The target was the protein with UniProt accession B1L550.

Target sequence: MRLPEELLERARDIHSEAPSHRIKLDRVGSFGLKVPVEFKGFLLLAEADVWVSLPEGRRGVDLSRQVEAIYELSNPPKDPFSLCREAAISLLEKLNYADSSGVSIRFDAPLQDGESLKYYGVEISSIASDEIINKIRVEILGMTACPCTAELIRAYKSSEIAATHTQRSLGILEVSTKAEHPDPDKLASIIERAMSSPLRTYTKRPDEGGLVIRSLSNARLAEDVVREMIHLFLEEFGHLPEDTHILAAVRSMESVHMHDIYAERSFSLDEIRKEISSH

Starting binder: SEEEAERLADEFRELAERLGYDEIEVTREGNRFTVEAERNGIRVRITVTRDGEEIRVTVEIEKDGKRIRFEYRFTSPEKLEKILKEIERIIRLFAEEE

Predicted complex (target, then binder):
């Protein structure tokens, strides 16, 4: 049933009224929207959140306008980074009472792995006000090998046995910057290169043996994986604005423990440069 | 190169012309090129700077006292066409109100 449009002239505009309690809100939005995106020739189903700030003097947000704004921009499907930034700006323009807007988009990114694909997690966001702040979080699994156990076994047989435990580890890079979003594939590559070895979708025995030997030859503490991620990040992305904020982390699903190990460092580019140059 | 930054500034000038902007001004300060345009109370400033291998594009749009500023930093020429199209779409968001 469609109600007569003449009723709009007689009904109160509830959203534009002042609220009973004049309290501003930081994020009012629609979360968990399904949107199509096009990434590296793939059509992917992504999940999006959209929001705006709400001033103390306005009772509500036009939520249907929020949803309409991102859906209009997502049809036809396009690059998720462009969609994210454009939608954030569109929300701020269309909902002119807001001081800020935000959009986040989550998807699994394909990565070539021999003749097959593997996937890694990507979440991007853009927060618009008088500036735009772009954030990207990349998560990818790799293999780590414990150097402590490797050294203990070496000492037991004076290098007759090369062994240690290996496990899957989740590497995380999160970047918040005033420049456009960093390339997620480059972030994923940094994480994988910091690990003892990448994970494969499929290997045959000779290739599997080589992978294990590589991981043993490149055994690293979780702490040193994080340090290597930071080093590689600075090489690739040191040109970003100095107030760019980074989080580098590893969660290692240790094969000999009932629990995980976690290491993390967050920093700004200007902060880490000062820290490194003081040594 | 400076030639790449100048060519990019010309592409932004041409974009502003296609979008119907009236007062388009291009200025150069060394390796910095600025395209300024205005239409119907909407002001757009695009600054293109070459710093070594890196090209920096800064966009400022002002309408009704509100200003938004964003930037791109890239070294790969294949990103250029996508960036131009994105900037065009963003500027269009301001051009037509209902």
């Amino acid at each position: 049933m469609r109600l007569p449009e003449e009723l709009l002239e007689r009904a109160r505009d509830i959203h534009s009224e002042a609220p009973s309690h004049r309290i501003k809100l930081d994020r009012v939005g629609s979360f968990g929207l399904k949107v199509p995106v096009e990434f590296k020739g793939f059509l992917l189903l992504a999940e999006a959140d959209v929001w705006v700030s709400l001033p103390e003097g306005r009772r509500g947000v036009d939520l249907s306008r929020q949803v309409e704004a991102i859906y209009e921009l997502s049809n036809p499907p396009k690059d998720p980074f462009s969609l994210c930034r454009e939608a954030a700006i569109s929300l701020l323009e269309k909902l002119n009472y807001a001081d800020s807007s935000g959009v986040s988009i989550r998807f699994d990114a394909p990565l070539q792995d021999g003749e097959s694909l593997k996937y890694y997690g990507v979440e991007i966001s853009s927060i618009a006000s008088d500036e735009i702040i772009n954030k990207i979080r990349v998560e990818i699994l790799g293999m780590t090998a414990c150097p402590c156990t490797a050294e203990l076994i070496r000492a037991y047989k004076s290098s007759e046995i090369a062994a240690t435990h290996t496990q899957r580890s989740l590497g995380i890079l999160e970047v918040s910057t005033k420049a456009e979003h960093p390339d997620p594939d480059k972030l994923a590559s940094i994480i994988e290169r910091a690990m003892s070895s990448p994970l494969r979708t499929y290997t045959k025995r000779p290739d599997e043996g080589g992978l294990v030997i590589r991981s043993l030859s490149n055994a690293r503490l979780a702490e040193d994986v994080v340090r290597e991620m930071i080093h590689l990040f600075l090489e690739e992305f040191g040109h970003l604005p100095e107030d760019t904020h980074i989080l580098a982390a590893v969660r290692s699903m240790e094969s000999v423990h009932m629990h995980d190990i976690y290491a993390e460092r967050s920093f700004s580019l200007d902060e880490i440069r000062k820290e490194i140059s003081s040594h | 190169s400076e030639e790449e930054a100048e060519r990019l500034a010309d592409e932004f000038r041409e974009l502003a012309e296609r979008l119907g902007y009236d007062e388009i001004e291009v200025t150069r300060e060394g390796n910095r090129f600025t395209v300024e345009a205005e239409r119907n109370g909407i002001r757009v400033r695009i600054t293109v700077t070459r710093d070594g291998e890196e090209i920096r594009v800064t966009v400022e749009i002002e309408k009704d006292g509100k200003r938004i500023r964003f930037e791109y930093r890239f070294t790969s020429p294949e990103k250029l066409e996508k960036i131009l199209k994105e900037i065009e779409r963003i500027i269009r968001l301001f051009a037509e109100e209902e």

Every structure and every effect on binding described here was computed rather than measured.

## Variant 1: Glu71→His and Tyr72→Thr

Both substitutions lay in the binder's fifth strand. Glu71 had rested against target Ala179 and shared a backbone hydrogen bond with target Glu180, which Tyr72 also touched. The variant was predicted to bind far more weakly, so the starting binder remained the working design. It could not be placed reliably on the target, and neither substitution could be blamed individually.

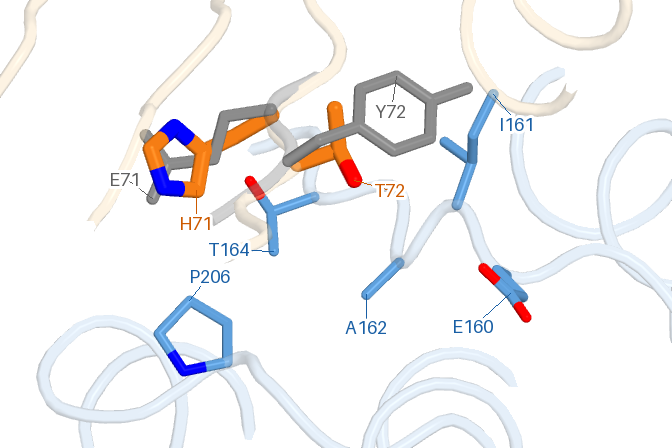
Glu71→His and Tyr72→Thr, with the old binder overlaid on the new pose: old side chains gray, new ones orange, and target Glu160, Ile161, Ala162, Thr164 and Pro206 blue. In every panel, a dashed line is a polar contact in that particular model; a bond that most other predictions lack is treated as absent in the text.

## Variant 2: Tyr72→Gln and Glu86→His

Binder Tyr72 had leaned on target Glu180. Binder Glu86, in the second helix, had formed a hydrogen bond with target Ser82 and a salt bridge with target Arg85, close to the target's own Glu86. Computed binding went down sharply, and the pair was discarded. No dependable pose emerged. Loss of the aromatic ring, the negative charge or both may have been responsible.

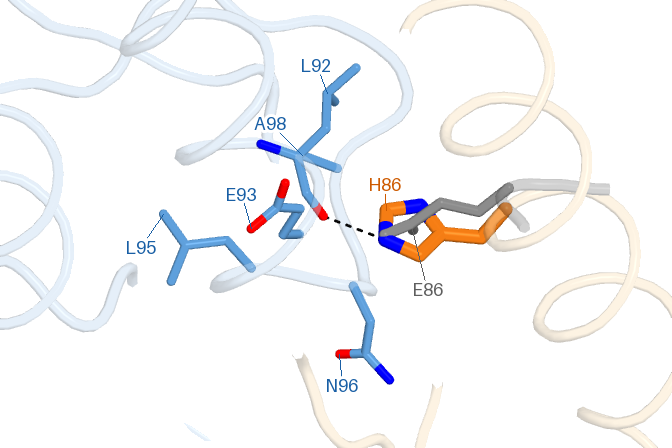
Glu86→His, with the old binder overlaid on the new pose, and target Leu92, Glu93, Leu95, Asn96 and Ala98.

## Variant 3: Ile42→Val and Ala95→Leu

Neither Ile42, in the binder's third strand, nor Ala95, in its second helix, had touched the target consistently. The modelled interface improved, and this became the working design. The new residues made no lasting contact either, while binder Glu54 lost touch with target His239, so the contacts did not explain the gain.

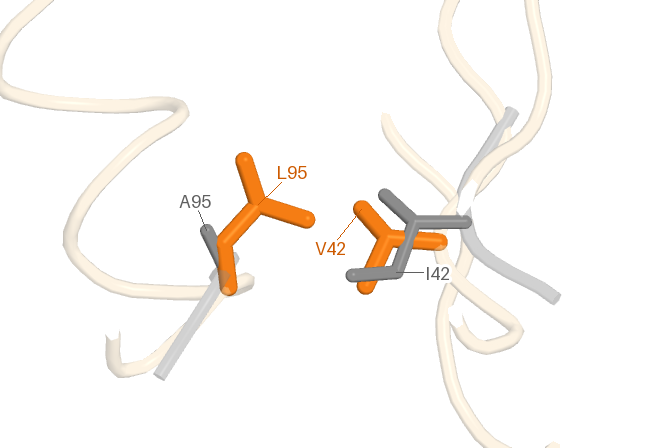
Ile42→Val and Ala95→Leu, with no target residue near enough to draw.

## Variant 4: Arg73→Phe

Arg73, in the binder's fifth strand, had lain against target Ala179 and Pro241. It had also hydrogen-bonded to the backbone of target His239 and, through its own backbone, to target Glu180. Predicted binding was essentially unchanged, and arginine stayed. Phenylalanine preserved everything except the His239 bond, suggesting that neither this bond nor the positive charge was essential.

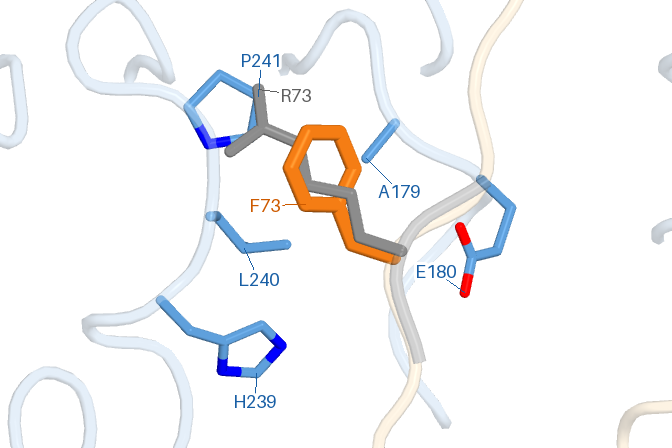
Arg73→Phe beside target Ala179, Glu180, His239, Leu240 and Pro241.

## Variant 5: Glu71→Leu and Arg73→Val

In the working design, Glu71 had only grazed target Lys178, Ala179, Glu180 and Pro241, while Arg73 had engaged target Ala179, Glu180, His239 and Pro241. The variant was predicted to bind more tightly, and both substitutions were carried forward.

Leu71 settled against target Lys178 and Ala179 and made a backbone hydrogen bond with Glu180. Val73 touched target Ala179 and His239, keeping its own backbone bond to Glu180. Nonpolar side chains plausibly suited the alanine's methyl group and the lysine's hydrocarbon stem, although the contribution of each substitution was not isolated.

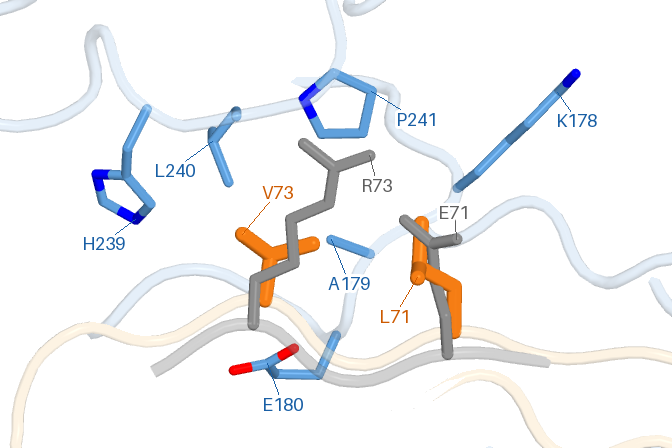
Glu71→Leu and Arg73→Val with target Lys178 to Glu180 and His239 to Pro241.

## Variant 6: Val44→Ile, Leu71→Glu and Val73→Arg

Val44, in the binder's third strand, had no regular partner on the target. Leu71 and Val73 had together covered target Lys178, Ala179 and His239. This combination was expected to be a slightly weaker binder and was not kept.

Ile44 stayed out of the interface. Glu71 retained target Ala179 and the Glu180 backbone bond but lost Lys178, while Arg73 reached target Leu240 and Pro241 and bonded to the His239 backbone again. Since the Glu180 bonds survived, side-chain packing may have made the difference.

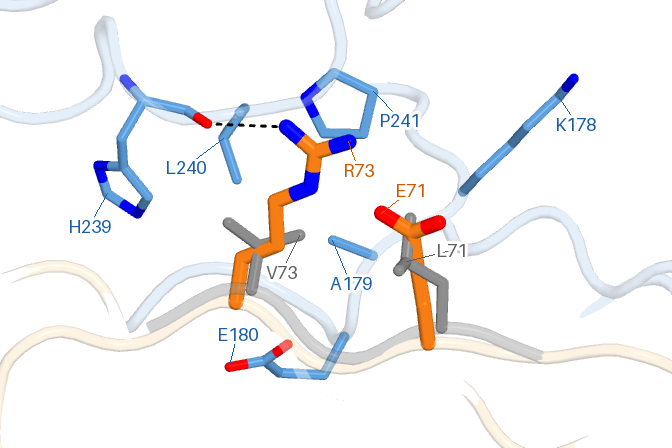
Leu71→Glu and Val73→Arg with target Lys178 to Glu180 and His239 to Pro241.

## Variant 7: Leu71→Glu, Val73→Arg and Lys79→Tyr

Binder Leu71 and Val73, which had both touched target Ala179, were again reverted, now alongside a change at Lys79, a second-helix residue that had brushed target Glu180. Computed binding went down, and the working design stood. Tyr79 only skimmed target Asp183, Glu71 again missed target Lys178, and Arg73 lacked contact with target His239. This fitted a preference for the nonpolar pair, though the tyrosine may have carried its own cost.

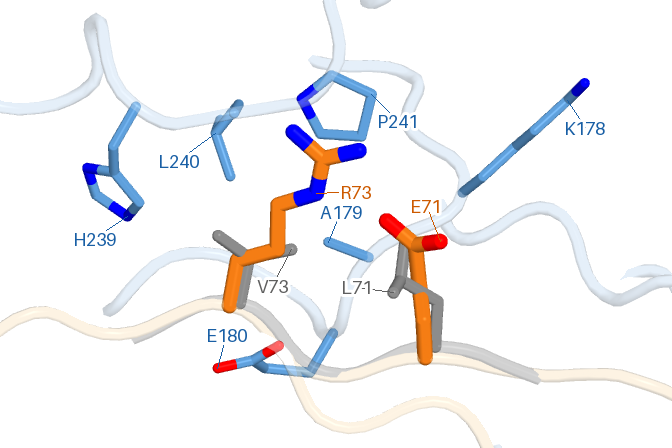
Leu71→Glu and Val73→Arg near target Lys178, Ala179, Glu180 and His239 to Pro241.

## Variant 8: Glu53→Lys

Glu53 sat in a binder loop without sustained target contact. Reversing its charge was predicted to diminish binding slightly, so glutamate was retained. Lys53 found no partner either. Elsewhere, binder Glu97 approached target Glu72 and Glu93 as binder Glu96 left Glu93. Repulsion between these acids may have mattered, but its link to the substitution was unclear.

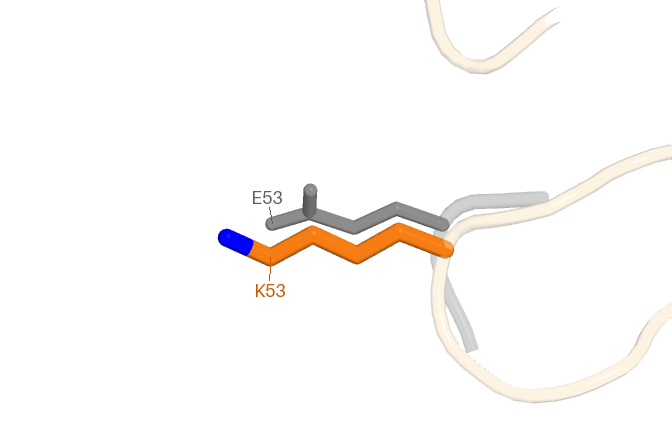
Glu53→Lys, with no target residue within drawing range.

## Variant 9: Leu71→Met, Leu93→Met and Glu98→Arg

Binder Leu71 had contacted target Lys178 and Ala179, and Leu93, in the second helix, had touched target Ser90. Glu98, at the binder's end, had no stable contact. The modelled interface improved slightly, and all three substitutions entered the working design.

Met71 preserved leucine's contacts, including the backbone bond to target Glu180. Met93 reached target Leu73 and Glu86 as well as Ser90, while Arg98 came near the similarly charged target Arg65. The longer, flexible methionine at position 93 offered a plausible explanation, but it was never tested alone.

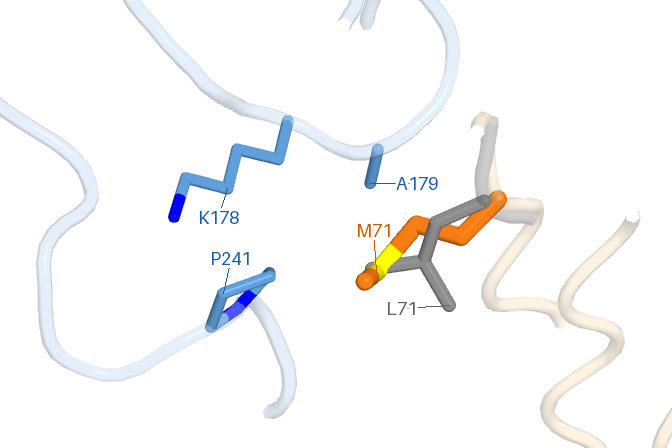
Leu71→Met beside target Lys178, Ala179 and Pro241.

## Variant 10: Asp51→Asn

Asp51, in the binder's third strand, had lain outside the interface. The variant was predicted to bind more weakly and was set aside. Asn51 also made no persistent contact, although binder Glu54 met target His239 and binder Glu97 neared target Glu72. These shifts gave no clear reason for the decline.

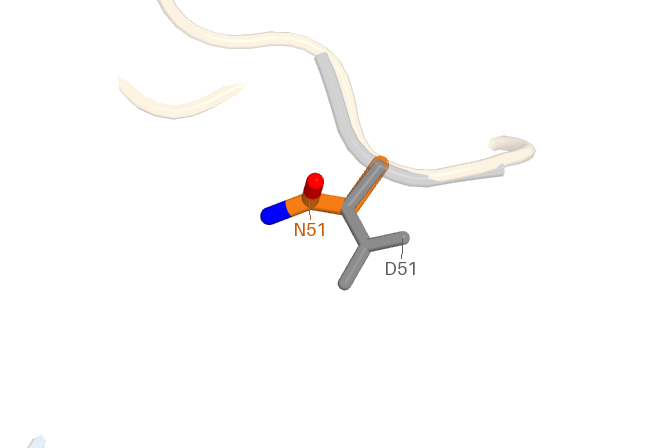
Asp51→Asn, with no target residue close enough to show.

## Variant 11: Glu86→Lys

Binder Glu86 had hydrogen-bonded to target Ser82 and paired with target Arg85, despite the nearby negative charge of target Glu86. With this substitution alone, the modelled interface deteriorated severely, and the working design was retained. The variant had no well-defined position on the target. Lysine probably replaced attraction to Arg85 with repulsion, outweighing any benefit from the neighbouring target glutamate.

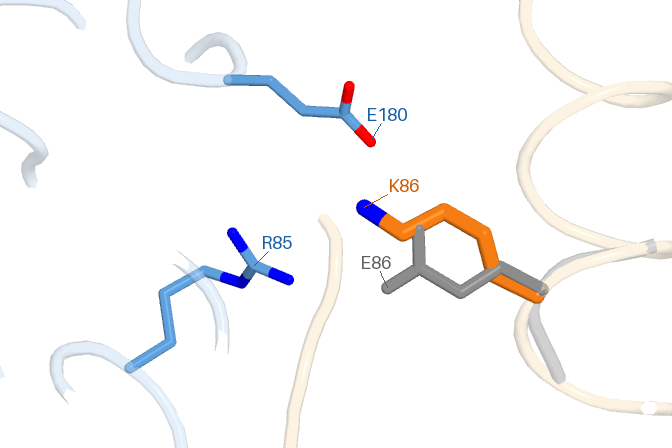
Glu86→Lys, with the old binder overlaid on the new pose, and target Arg85 and Glu180.

## Variant 12: Lys66→Arg and Ile83→Tyr

Lys66, in the binder's fifth strand, had donated a hydrogen bond to the backbone of target Asn96. Ile83, in the second helix, had not engaged the target consistently. The pair was predicted to diminish binding greatly and was dropped. The pose was too uncertain to reveal new contacts. Arginine's broader tip might have fitted poorly near Asn96, or the bulky tyrosine might have disturbed packing.

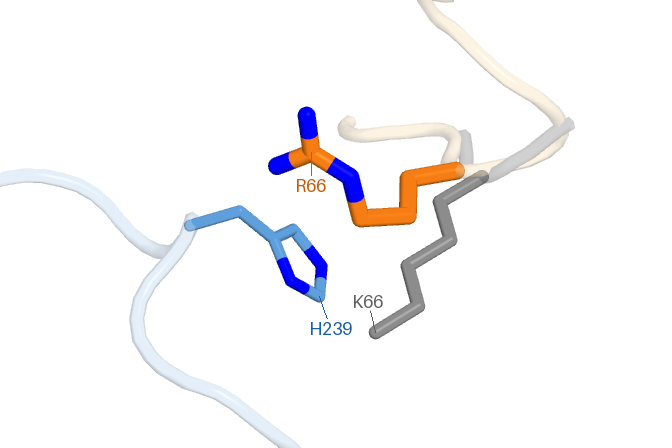
Lys66→Arg, with the old binder overlaid on the new pose, and target His239.

## Variant 13: Ala5→Leu and Glu53→Lys

Ala5, in the binder's first helix, and the loop residue Glu53 had both lacked regular target contacts. Computed binding probably went down, and neither substitution was adopted. The new side chains also remained off the interface. Among other shifts, binder Arg67 gained a salt bridge with target Asp130, Met71 traded target Ala179 for Pro241, and Arg89 stopped resting against target Glu86. This mixture pointed to no single cause.

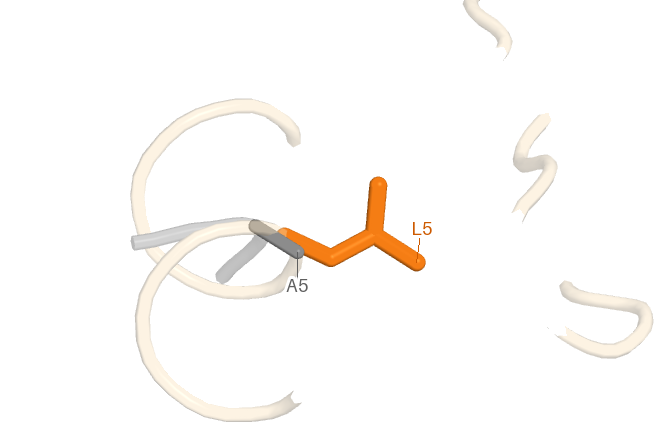
Ala5→Leu, with no target residue near enough to include.

## Variant 14: Val57→Ile and Ile83→Tyr

Neither Val57, in the binder's fourth strand, nor Ile83, in its second helix, had maintained contact with the target. Predicted binding stayed about level, leaving the working design in place. Ile57 gained no partner, whereas Tyr83 lay against target Glu180 without a net benefit. Tolerance of tyrosine here made Lys66→Arg the likelier problem in variant 12, though that substitution was never isolated.

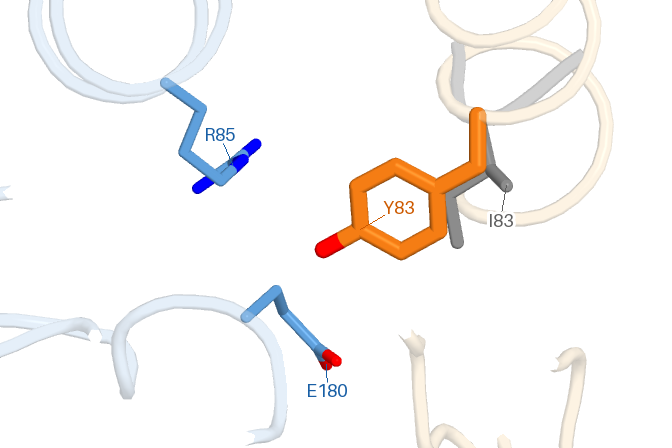
Ile83→Tyr beside target Arg85 and Glu180.

## What the predictions favored

Variant 9 was the best overall, differing from the start by Ile42→Val, Glu71→Met, Arg73→Val, Leu93→Met, Ala95→Leu and Glu98→Arg. It was expected to be a far stronger binder than the starting design, with moderate confidence in its modelled interface.

Final binder: SEEEAERLADEFRELAERLGYDEIEVTREGNRFTVEAERNGVRVRITVTRDGEEIRVTVEIEKDGKRIRFMYVFTSPEKLEKILKEIERIIRMFLEER

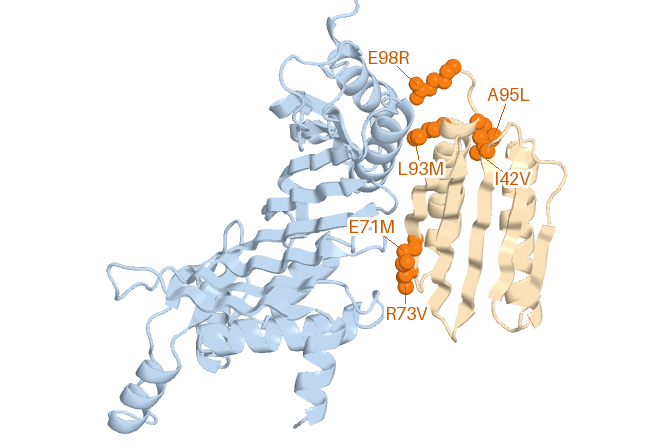
The whole final complex, with the target pale blue, the binder pale orange and side chains that differ from the start as orange spheres.

The predictions favored an interface carried by the binder's fifth strand and second helix. The strand supplied backbone hydrogen bonds from Arg69 to target Asp130 and Ile132, and from positions 71 and 73 to target Glu180. Around target Ala179, leucine or methionine at 71 combined with valine at 73 fared best. Hydrophobic binder residues Ile68, Phe70, Ile90 and Phe94 surrounded target Ile89, while binder Lys63 and Arg89 formed salt bridges with target Glu93 and Glu86, respectively; none of these was varied. Binder Met93 extended the packing to target Leu73.

The clearest preference was for glutamate at binder position 86, facing target Ser82 and Arg85, where lysine was the substitution to avoid. More tentatively, because they were changed only in combination, the predictions favored keeping the binder's aromatic Tyr72 and its Lys66. They also argued against neutralizing binder Asp51 and, mildly, against reversing the charge of Glu53, even though both lay outside the interface.